Designing an antibody against a DUF5655 domain

How can an antibody cover a greasy surface while also satisfying the charged groups around it? This site on a DUF5655 domain-containing protein from a Flavobacteriales bacterium poses that problem, with hydrophobic strands and helices bordered by aspartate-rich loops.

Target sequence: MALVDDWPDVRWEFASGSFMAKVPTTFLRVRPRSRDVQVTFMLDRVVDEFPVTEHIQQSARRVAHAVHVDDPAQVDGQLLNWLREAHALCRR

Starting antibody Fv: VH: EVQLVESGGGLVQPGGSLRLSCAASGFTFSYGVYHWVRQAPGKGLEWVARINADTGVIRYADSVKGRFTISADTSKNTAYLQMNSLRAEDTAVYYCARQPAILAFLFAVLQYWGQGTLVTVSS VL: DIQMTQSPSSLSASVGDRVTITCRASQDISYGGINWLAWYQQKPGKAPKLLIYWADRLQSGVPSRFSGSGSGTDFTLTISSLQPEDFATYYCQQSYSYPWTFGQGTKVEIK

Computed backbone of the complex, before any changes:
């Protein structure tokens, strides 16, 4: 385990070009791409606002949302809040 | 305008103590991971410690464990390095640097740096 | 701890030259298709400035004459056409594991 993260209850797995964060279900998927990073997170509600570019209903209570990050300095606290929400949701 | 400003450096005798401050402005303070990196005169860079202002997670270099304490005060937008039991080899310019807390494991980089503050430990 | 070794320790070059600096990690610093390697520039009396992250990603606001390459243990910073403002010391840094460690630096002097 080379990665260091600040969420001590999170287990990271890498498969098929993506990092997946689990607690124990996946709440966050990170796919590095050539120009950016695709960040996918799980909520139990639909978020259809910038910077979310798409969402997909995965099950009755799980909606996957995607954000694209090309400069970490441009991402504001709304993404952090969604990731915290996803983390809390999937821990339950 | 984003900025990190260090203060608290100075001349201190071996065995003494100093507290360094890193005042952050133009950031949401709690969305940062704050690092201390030092550079002895004429030498390279040495990582010292970090604190995630969001989660409180702390790490130290082995050379400073038990002697240095990193902390953060969100109400003052300031990170601190309390340095105790100082030794001559702690003489350096101490830089504060900021890493994003958003996906901190992924963006493990020091994007913003302060000007540094000089600590001289000499008898 | 991961040791980072840079080469050369110093070099002199003329404006317009292509400059190459190498960095070697004491172990593989790749995971998940990412090389956890950054490059910094430091001018005398100034703080370091981030140039490159993940070995090959250019930081916003950094001139395109800077580029990074390599993987695993061997990495390269290239300046395609050296400018007078590029006179500085360059450091590589691994963030694969704590403690984060820097190379010893490469001083670039302009003839």
């Amino acid at each position: 385990m080379a990665l260091v993260d600040d969420w001590p209850d999170v287990r990271w797995e890498f498969a098929s070009g993506s990092f997946m964060a689990k607690v124990p279900t996946t709440f966050l998927r990170v796919r590095p791409r050539s120009r950016d990073v695709q960040v996918t997170f799980m909520l139990d509600r639909v978020v259809d606002e910038f910077p979310v570019t798409e969402h997909i209903q995965q099950s009755a209570r799980r909606v996957a949302h995607a954000v694209h990050v090309d400069d970490p300095a441009q991402v504001d606290g709304q993404l952090l809040n969604w990731l915290r929400e996803a983390h809390a949701l999937c821990r339950r | 305008e984003v900025q990190l400003v260090e203060s608290g450096g100075g001349l201190v005798q071996p065995g003494g103590s100093l507290r360094l401050s890193c005042a952050a402005s133009g950031f949401t303070f709690s969305y940062g991971v704050y690092h201390w990196v030092r550079q002895a005169p004429g030498k390279g860079l040495e990582w010292v410690a970090r604190i995630n202002a969001d989660t409180g997670v702390i790490r130290y270099a082995d050379s400073v464990k038990g002697r240095f304490t990193i902390s953060a005060d969100t109400s003052k937008n300031t990170a601190y390095l309390q340095m105790n039991s100082l030794r001559a080899e702690d003489t350096a310019v101490y830089y504060c640097a900021r890493q994003p807390a958003i996906l901190a494991f992924l963006f493990a980089v020091l994007q913003y740096w302060g000007q540094g503050t000089l600590v001289t430990v000499s008898s | 701890d991961i040791q980072m070794t840079q080469s050369p320790s110093s070099l002199s070059a003329s404006v317009g030259d292509r400059v190459t600096i190498t960095c070697r990690a004491s172990q593989d610093i790749s995971y998940g298709g990412i090389n956890w390697l950054a490059w910094y520039q430091q001018k005398p009396g100034k703080a370091p400035k981030l140039l490159i992250y993940w070995a090959d990603r250019l930081q916003s606001g950094v001139p395109s004459r800077f580029s990074g390459s390599g993987s695993g243990t061997d990495f390269t910073l290239t300046i395609s056409s050296l400018q007078p403002e590029d006179f500085a010391t360059y450091y590589c840094q691994q963030s694969y594991s704590y403690p984060w460690t820097f190379g010893q630096g490469t001083k670039v002097e302009i003839k």

Every structure here, and every gain, loss or tie, is computed rather than measured. Numbering runs sequentially along each chain. Antibody residues are marked heavy or light, and all others belong to the target. At the start, CDR-H3 lies across the hydrophobic surface, CDR-H2 meets D6 and R84, and CDR-L1 covers L3, F19 and P32. Each mutant is made from, and compared with, the best design so far, called the reference.

1. What does heavy T55M + F107Y do? Prediction: Computed binding goes up, and this mutant becomes the reference. In CDR-H2, methionine keeps threonine's contact with D6 and also reaches W7, plausibly because a long, flexible side chain fits well against an indole ring. In CDR-H3, tyrosine rests on V69 and P72, as phenylalanine does. Either mutation could contribute.

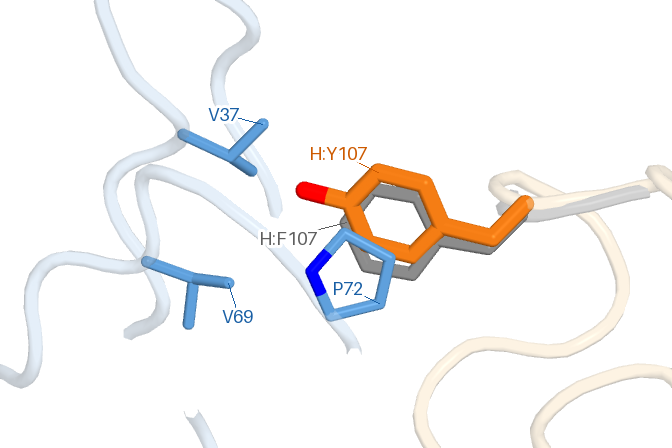
Heavy F107Y, with the old side chain in gray, the new one in orange and target V37, V69 and P72 in blue. Each close-up shows one of several predicted models, with close polar atoms joined by dashes; the text goes by what most predictions agree on, which may be fewer bonds.

2. How does heavy F105T + light Y96W fare? Prediction: It ranks better and is carried forward. In CDR-H3, threonine gives up phenylalanine's contacts with F19 and V30, keeps L3 and W12, and hydrogen-bonds to D5 and the V4 backbone. Neighboring heavy L106 picks up W12 and F19, while the CDR-L3 tryptophan adds L3 to an existing M1 contact. A small hydroxyl-bearing residue may suit this polar rim, though the two effects are not separated.

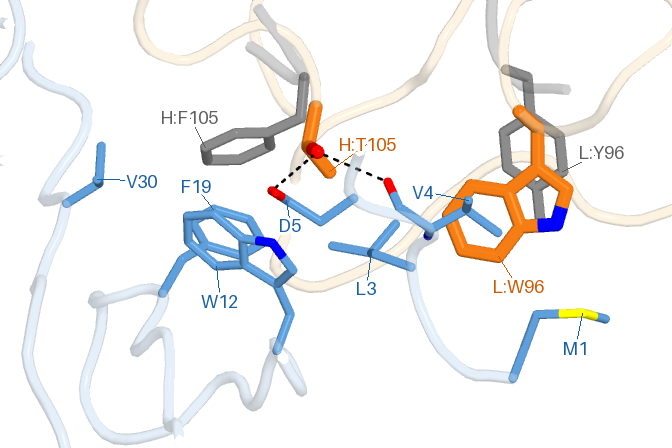
Heavy F105T + light Y96W with target M1, L3, V4, D5, W12, F19 and V30.

3. What about heavy Y107F + light S97D? Prediction: This is a poorer predicted binder, so the reference stays. Phenylalanine keeps P72 and adds V75, and light position 97 in CDR-L3 makes no lasting contact either way. The contacts do not explain the drop, although extra negative charge may be unwelcome near an acidic site.

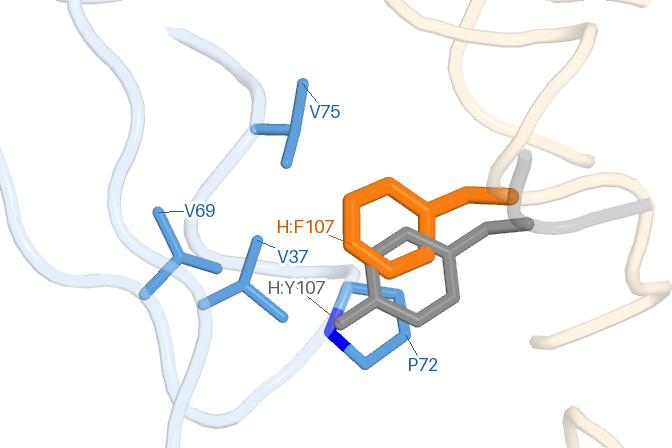
Heavy Y107F with target V37, V69, P72 and V75.

4. What follows from heavy M55V + light W36H? Prediction: Computed binding falls sharply, and both mutations are dropped. Valine still touches D6 and W7, but histidine in CDR-L1 loses tryptophan's hold on L3 and F19. Removing that broad ring from a hydrophobic patch seems the likelier cause.

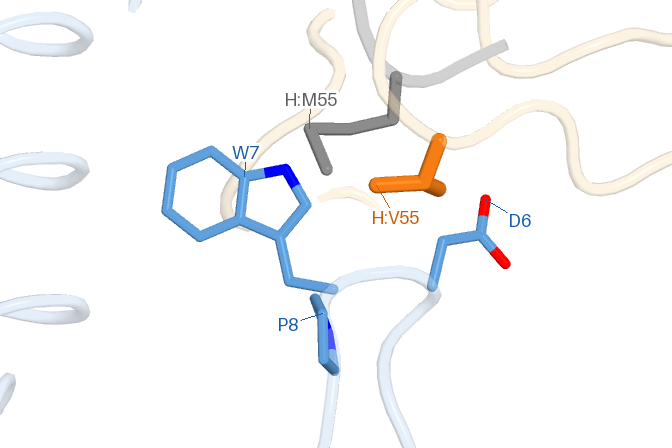
Heavy M55V with target D6, W7 and P8.

5. How does heavy N52D + R59M compare? Prediction: It ranks far worse and is set aside. In CDR-H2, an asparagine that hydrogen-bonds to D6 becomes a negative charge beside that same aspartate, which suggests repulsion. Heavy position 59 only grazes V4 before and after, though losing its positive charge may add to the mismatch.

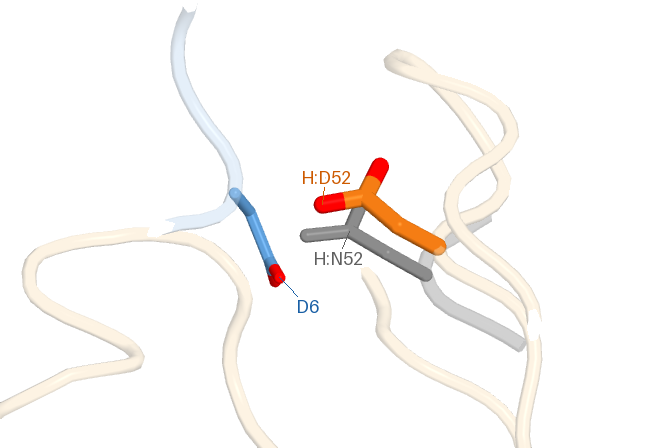
Heavy N52D with target D6.

6. What happens with heavy Y31H + L103F? Prediction: The pair is predicted to weaken binding and is not kept. Histidine in CDR-H1 preserves the contacts with G77 and L80. In CDR-H3, where leucine touches L28, phenylalanine also reaches V30, V39, V75 and L83. The contacts give no clear reason for the loss, but touching more residues need not mean fitting better.

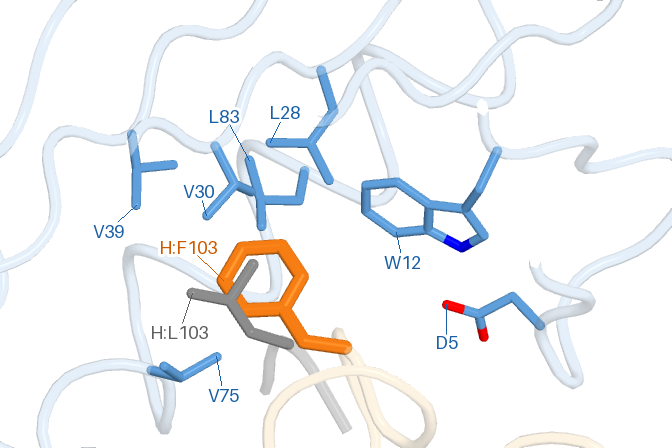
Heavy L103F with target L28, V30, V39, V75 and L83.

7. What is the effect of heavy Y31N + V33I + D54N + Q111T? Prediction: The mutant is a better predicted binder and becomes the reference. Heavy N31 keeps L80 but loses G77, and heavy I33 newly brushes D6. Heavy N54 trades a salt bridge with R84 for a hydrogen bond. In CDR-H3, threonine settles against P72 and A73, where glutamine only skims D71 and A73, and heavy Y112 gains a hydrogen bond to the A73 backbone. A closer fit along this loop may explain the gain, but no mutation is isolated.

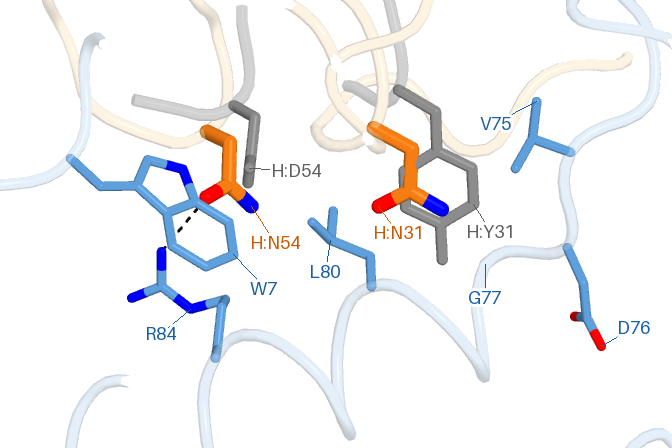
Heavy Y31N + D54N with target G77, L80 and R84.

8. What does light I34E + W36M do? Prediction: Binding is much less likely, by the model, and the reference stands. Glutamate still lies against F19 and P32, probably a costly setting for a charge. Methionine hardly reaches L3, which tryptophan covers, and light Y31 loses its hydrogen bond to the F14 backbone.

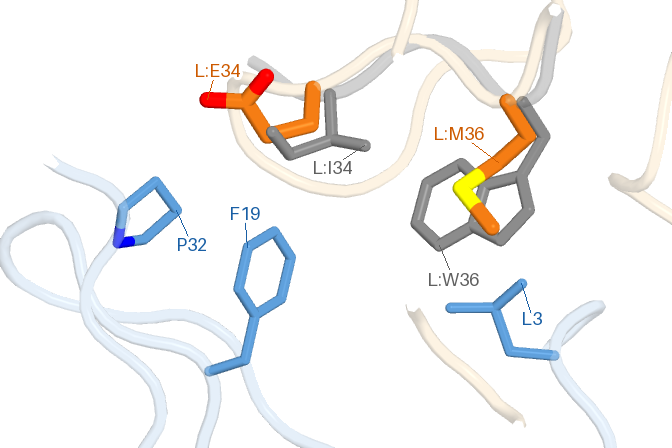
Light I34E + W36M with target L3, F19 and P32.

9. How does heavy R50M + L103M fare? Prediction: Computed binding goes down steeply, so neither mutation is retained. Replacing the CDR-H2 arginine removes its salt bridge with D6, and heavy T105 loses its hydrogen bond to D5. Heavy M103 adds V30 and V75 to leucine's L28 and V39, but that apparently cannot make up for the lost polar pairings.

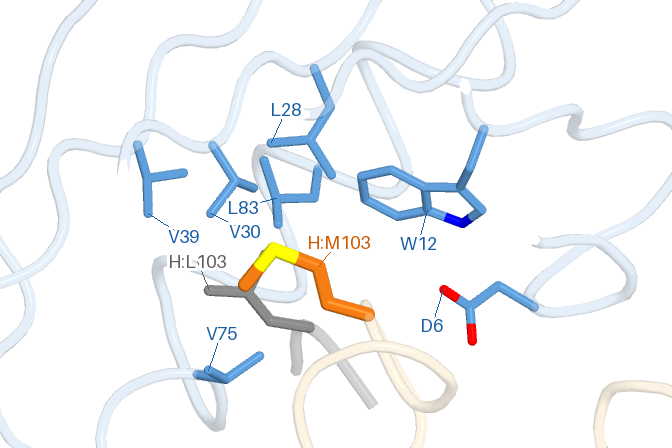
Heavy L103M with target L28, V30, V39 and V75.

10. What about heavy P100Y + light Y53R? Prediction: It ranks about the same, leaving the reference in place. In CDR-H3, proline's glancing contacts with P72 and V75 give way to tyrosine lying against P72, A73 and D76. Meanwhile, the light framework position loses P72 on becoming arginine. Gains and losses may cancel.

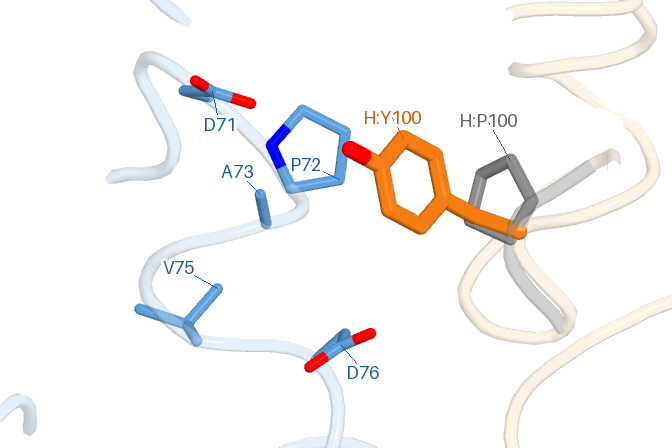
Heavy P100Y with target P72, A73, V75 and D76.

11. What comes of heavy N54G + M55L? Prediction: Computed binding is essentially unchanged, and the reference stays. Glycine gives up the hydrogen bond to R84, while leucine takes over methionine's contacts with D6 and W7. This suggests that the R84 bond is dispensable and that another sizable nonpolar residue can serve beside W7.

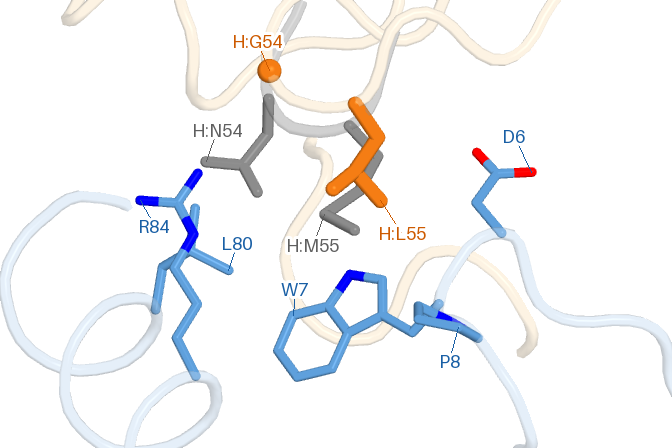
Heavy N54G + M55L with target D6, W7 and R84.

12. How does heavy T105F + light W96Y compare? Prediction: This reversal of mutant 2 ranks far worse and is discarded. Phenylalanine regains F19 and V30 but cannot make threonine's hydrogen bonds, and heavy L106 loses W12 and F19. Light Y96 touches A2 instead of L3. The result supports the earlier pair, again without dividing the credit.

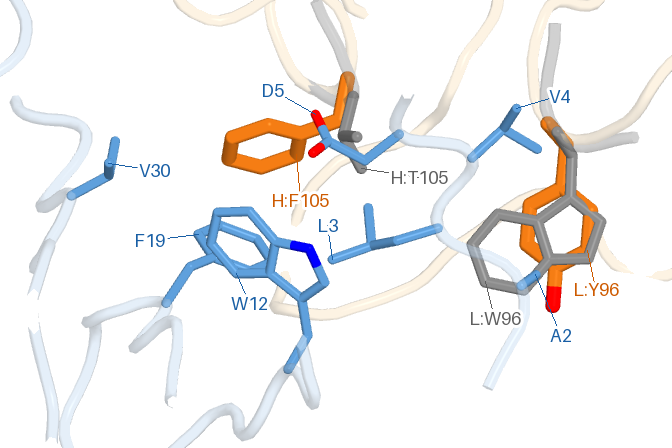
Heavy T105F + light W96Y with target A2, L3, V4, D5, W12, F19 and V30.

13. What happens with heavy P100G + Y107V? Prediction: The pair is predicted to weaken binding greatly and is not adopted. Valine keeps P72 and touches A73 but loses V69, while glycine merely brushes V75. Heavy Y112 loses its bond to the A73 backbone. Shorter reach and a floppier CDR-H3 may outweigh a new salt bridge between heavy R98 and target D76.

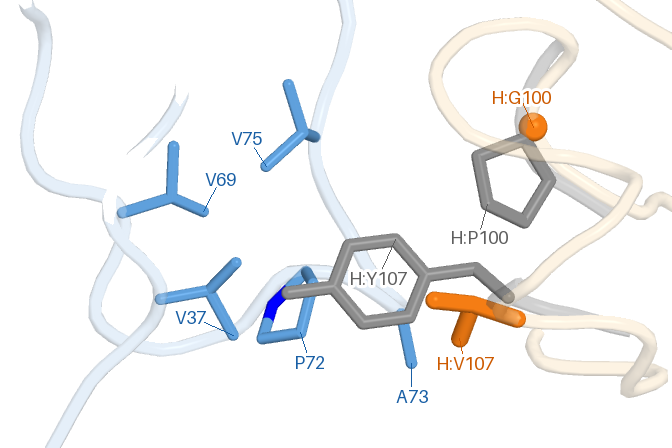
Heavy P100G + Y107V with target V69, P72, A73 and V75.

14. What is the effect of heavy Y107D + V109A? Prediction: This is a far poorer predicted binder, and the reference holds. Beforehand, heavy Y107 covers V69 and P72, and heavy V109 grazes P72. The mutant cannot be placed reliably on the target, so its contacts are unknown. Aspartate would plausibly be a poor match for a nonpolar patch flanked by D70 and D71.

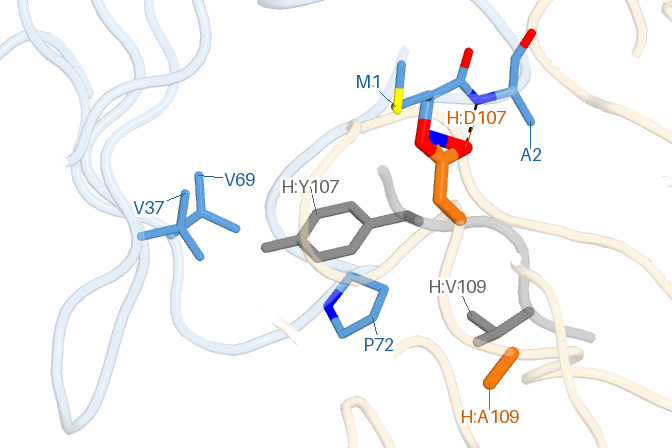
Heavy Y107D + V109A with target V37, V69 and P72.

15. What does heavy I102F + L106Y + T111P + Y112R do? Prediction: It is far less likely to bind, by the model, and is not kept. Heavy F102 loses L80 while adding V39, V69 and L83, and heavy Y106 exchanges V30 for L3. Heavy P111 loses P72, and heavy R112 forfeits tyrosine's hydrogen bonds to Q74 and the A73 backbone. Both added bulk and lost bonds could be responsible.

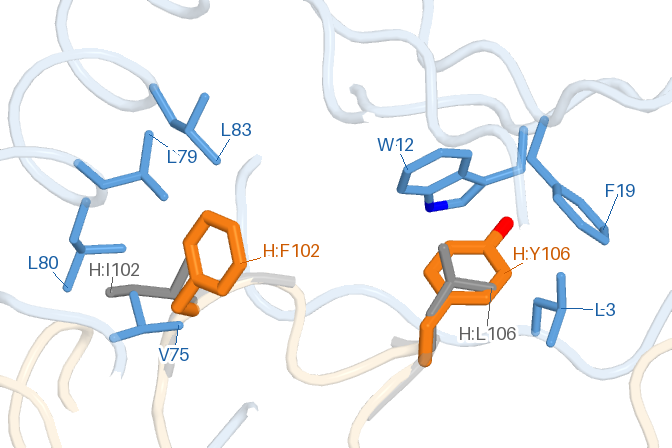
Heavy I102F + L106Y with target L3, W12, F19, V75, L79, L80 and L83.

Which design ranks best overall? Mutant 7 does, ranking far better than the start with a confidently modelled interface. It carries heavy Y31N + V33I + D54N + T55M + F105T + F107Y + Q111T and light Y96W.

Final sequence: VH: EVQLVESGGGLVQPGGSLRLSCAASGFTFSNGIYHWVRQAPGKGLEWVARINANMGVIRYADSVKGRFTISADTSKNTAYLQMNSLRAEDTAVYYCARQPAILATLYAVLTYWGQGTLVTVSS VL: DIQMTQSPSSLSASVGDRVTITCRASQDISYGGINWLAWYQQKPGKAPKLLIYWADRLQSGVPSRFSGSGSGTDFTLTISSLQPEDFATYYCQQSWSYPWTFGQGTKVEIK

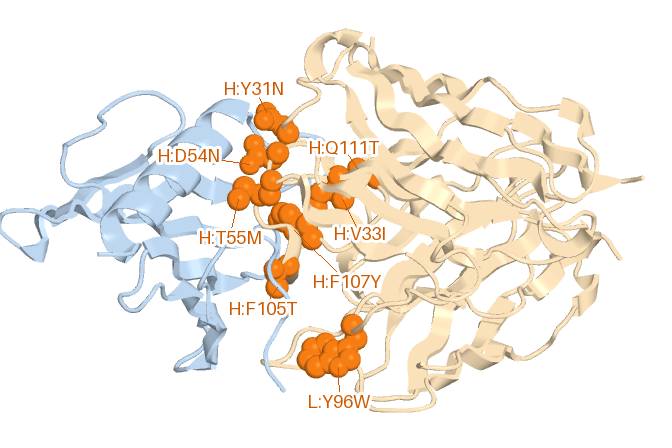
The final complex, with the target in pale blue, the antibody in pale orange and side chains that differ from the start as orange spheres.

What does this target want from a binder? Because the mutations come in groups, preferences at single positions are inferences. At the center, the predictions favor aliphatic side chains at heavy I102, L103 and L106, against the hydrophobic strands and the helix bearing L79 and L80. Around them, they favor an aromatic ring, preferably tyrosine, at heavy 107 for V69 and P72, tryptophans at light 36 and 96 for L3, and a nonpolar residue at light 34 for F19 and P32.

At the rim, the predictions favor positive charge and hydrogen-bond donors: heavy R50 and N52 for target D6, and a small heavy T105 for target D5 and the V4 backbone. Heavy T111 and Y112 fit the target loop from P72 to Q74. Heavy 54 appears tolerant, and heavy 55 seems to accept methionine or leucine.

The predictions argue against placing acids beside D6 or on hydrophobic patches, shrinking the surrounding aromatics, and putting bulky rings into the center of CDR-H3 merely to touch more of the target.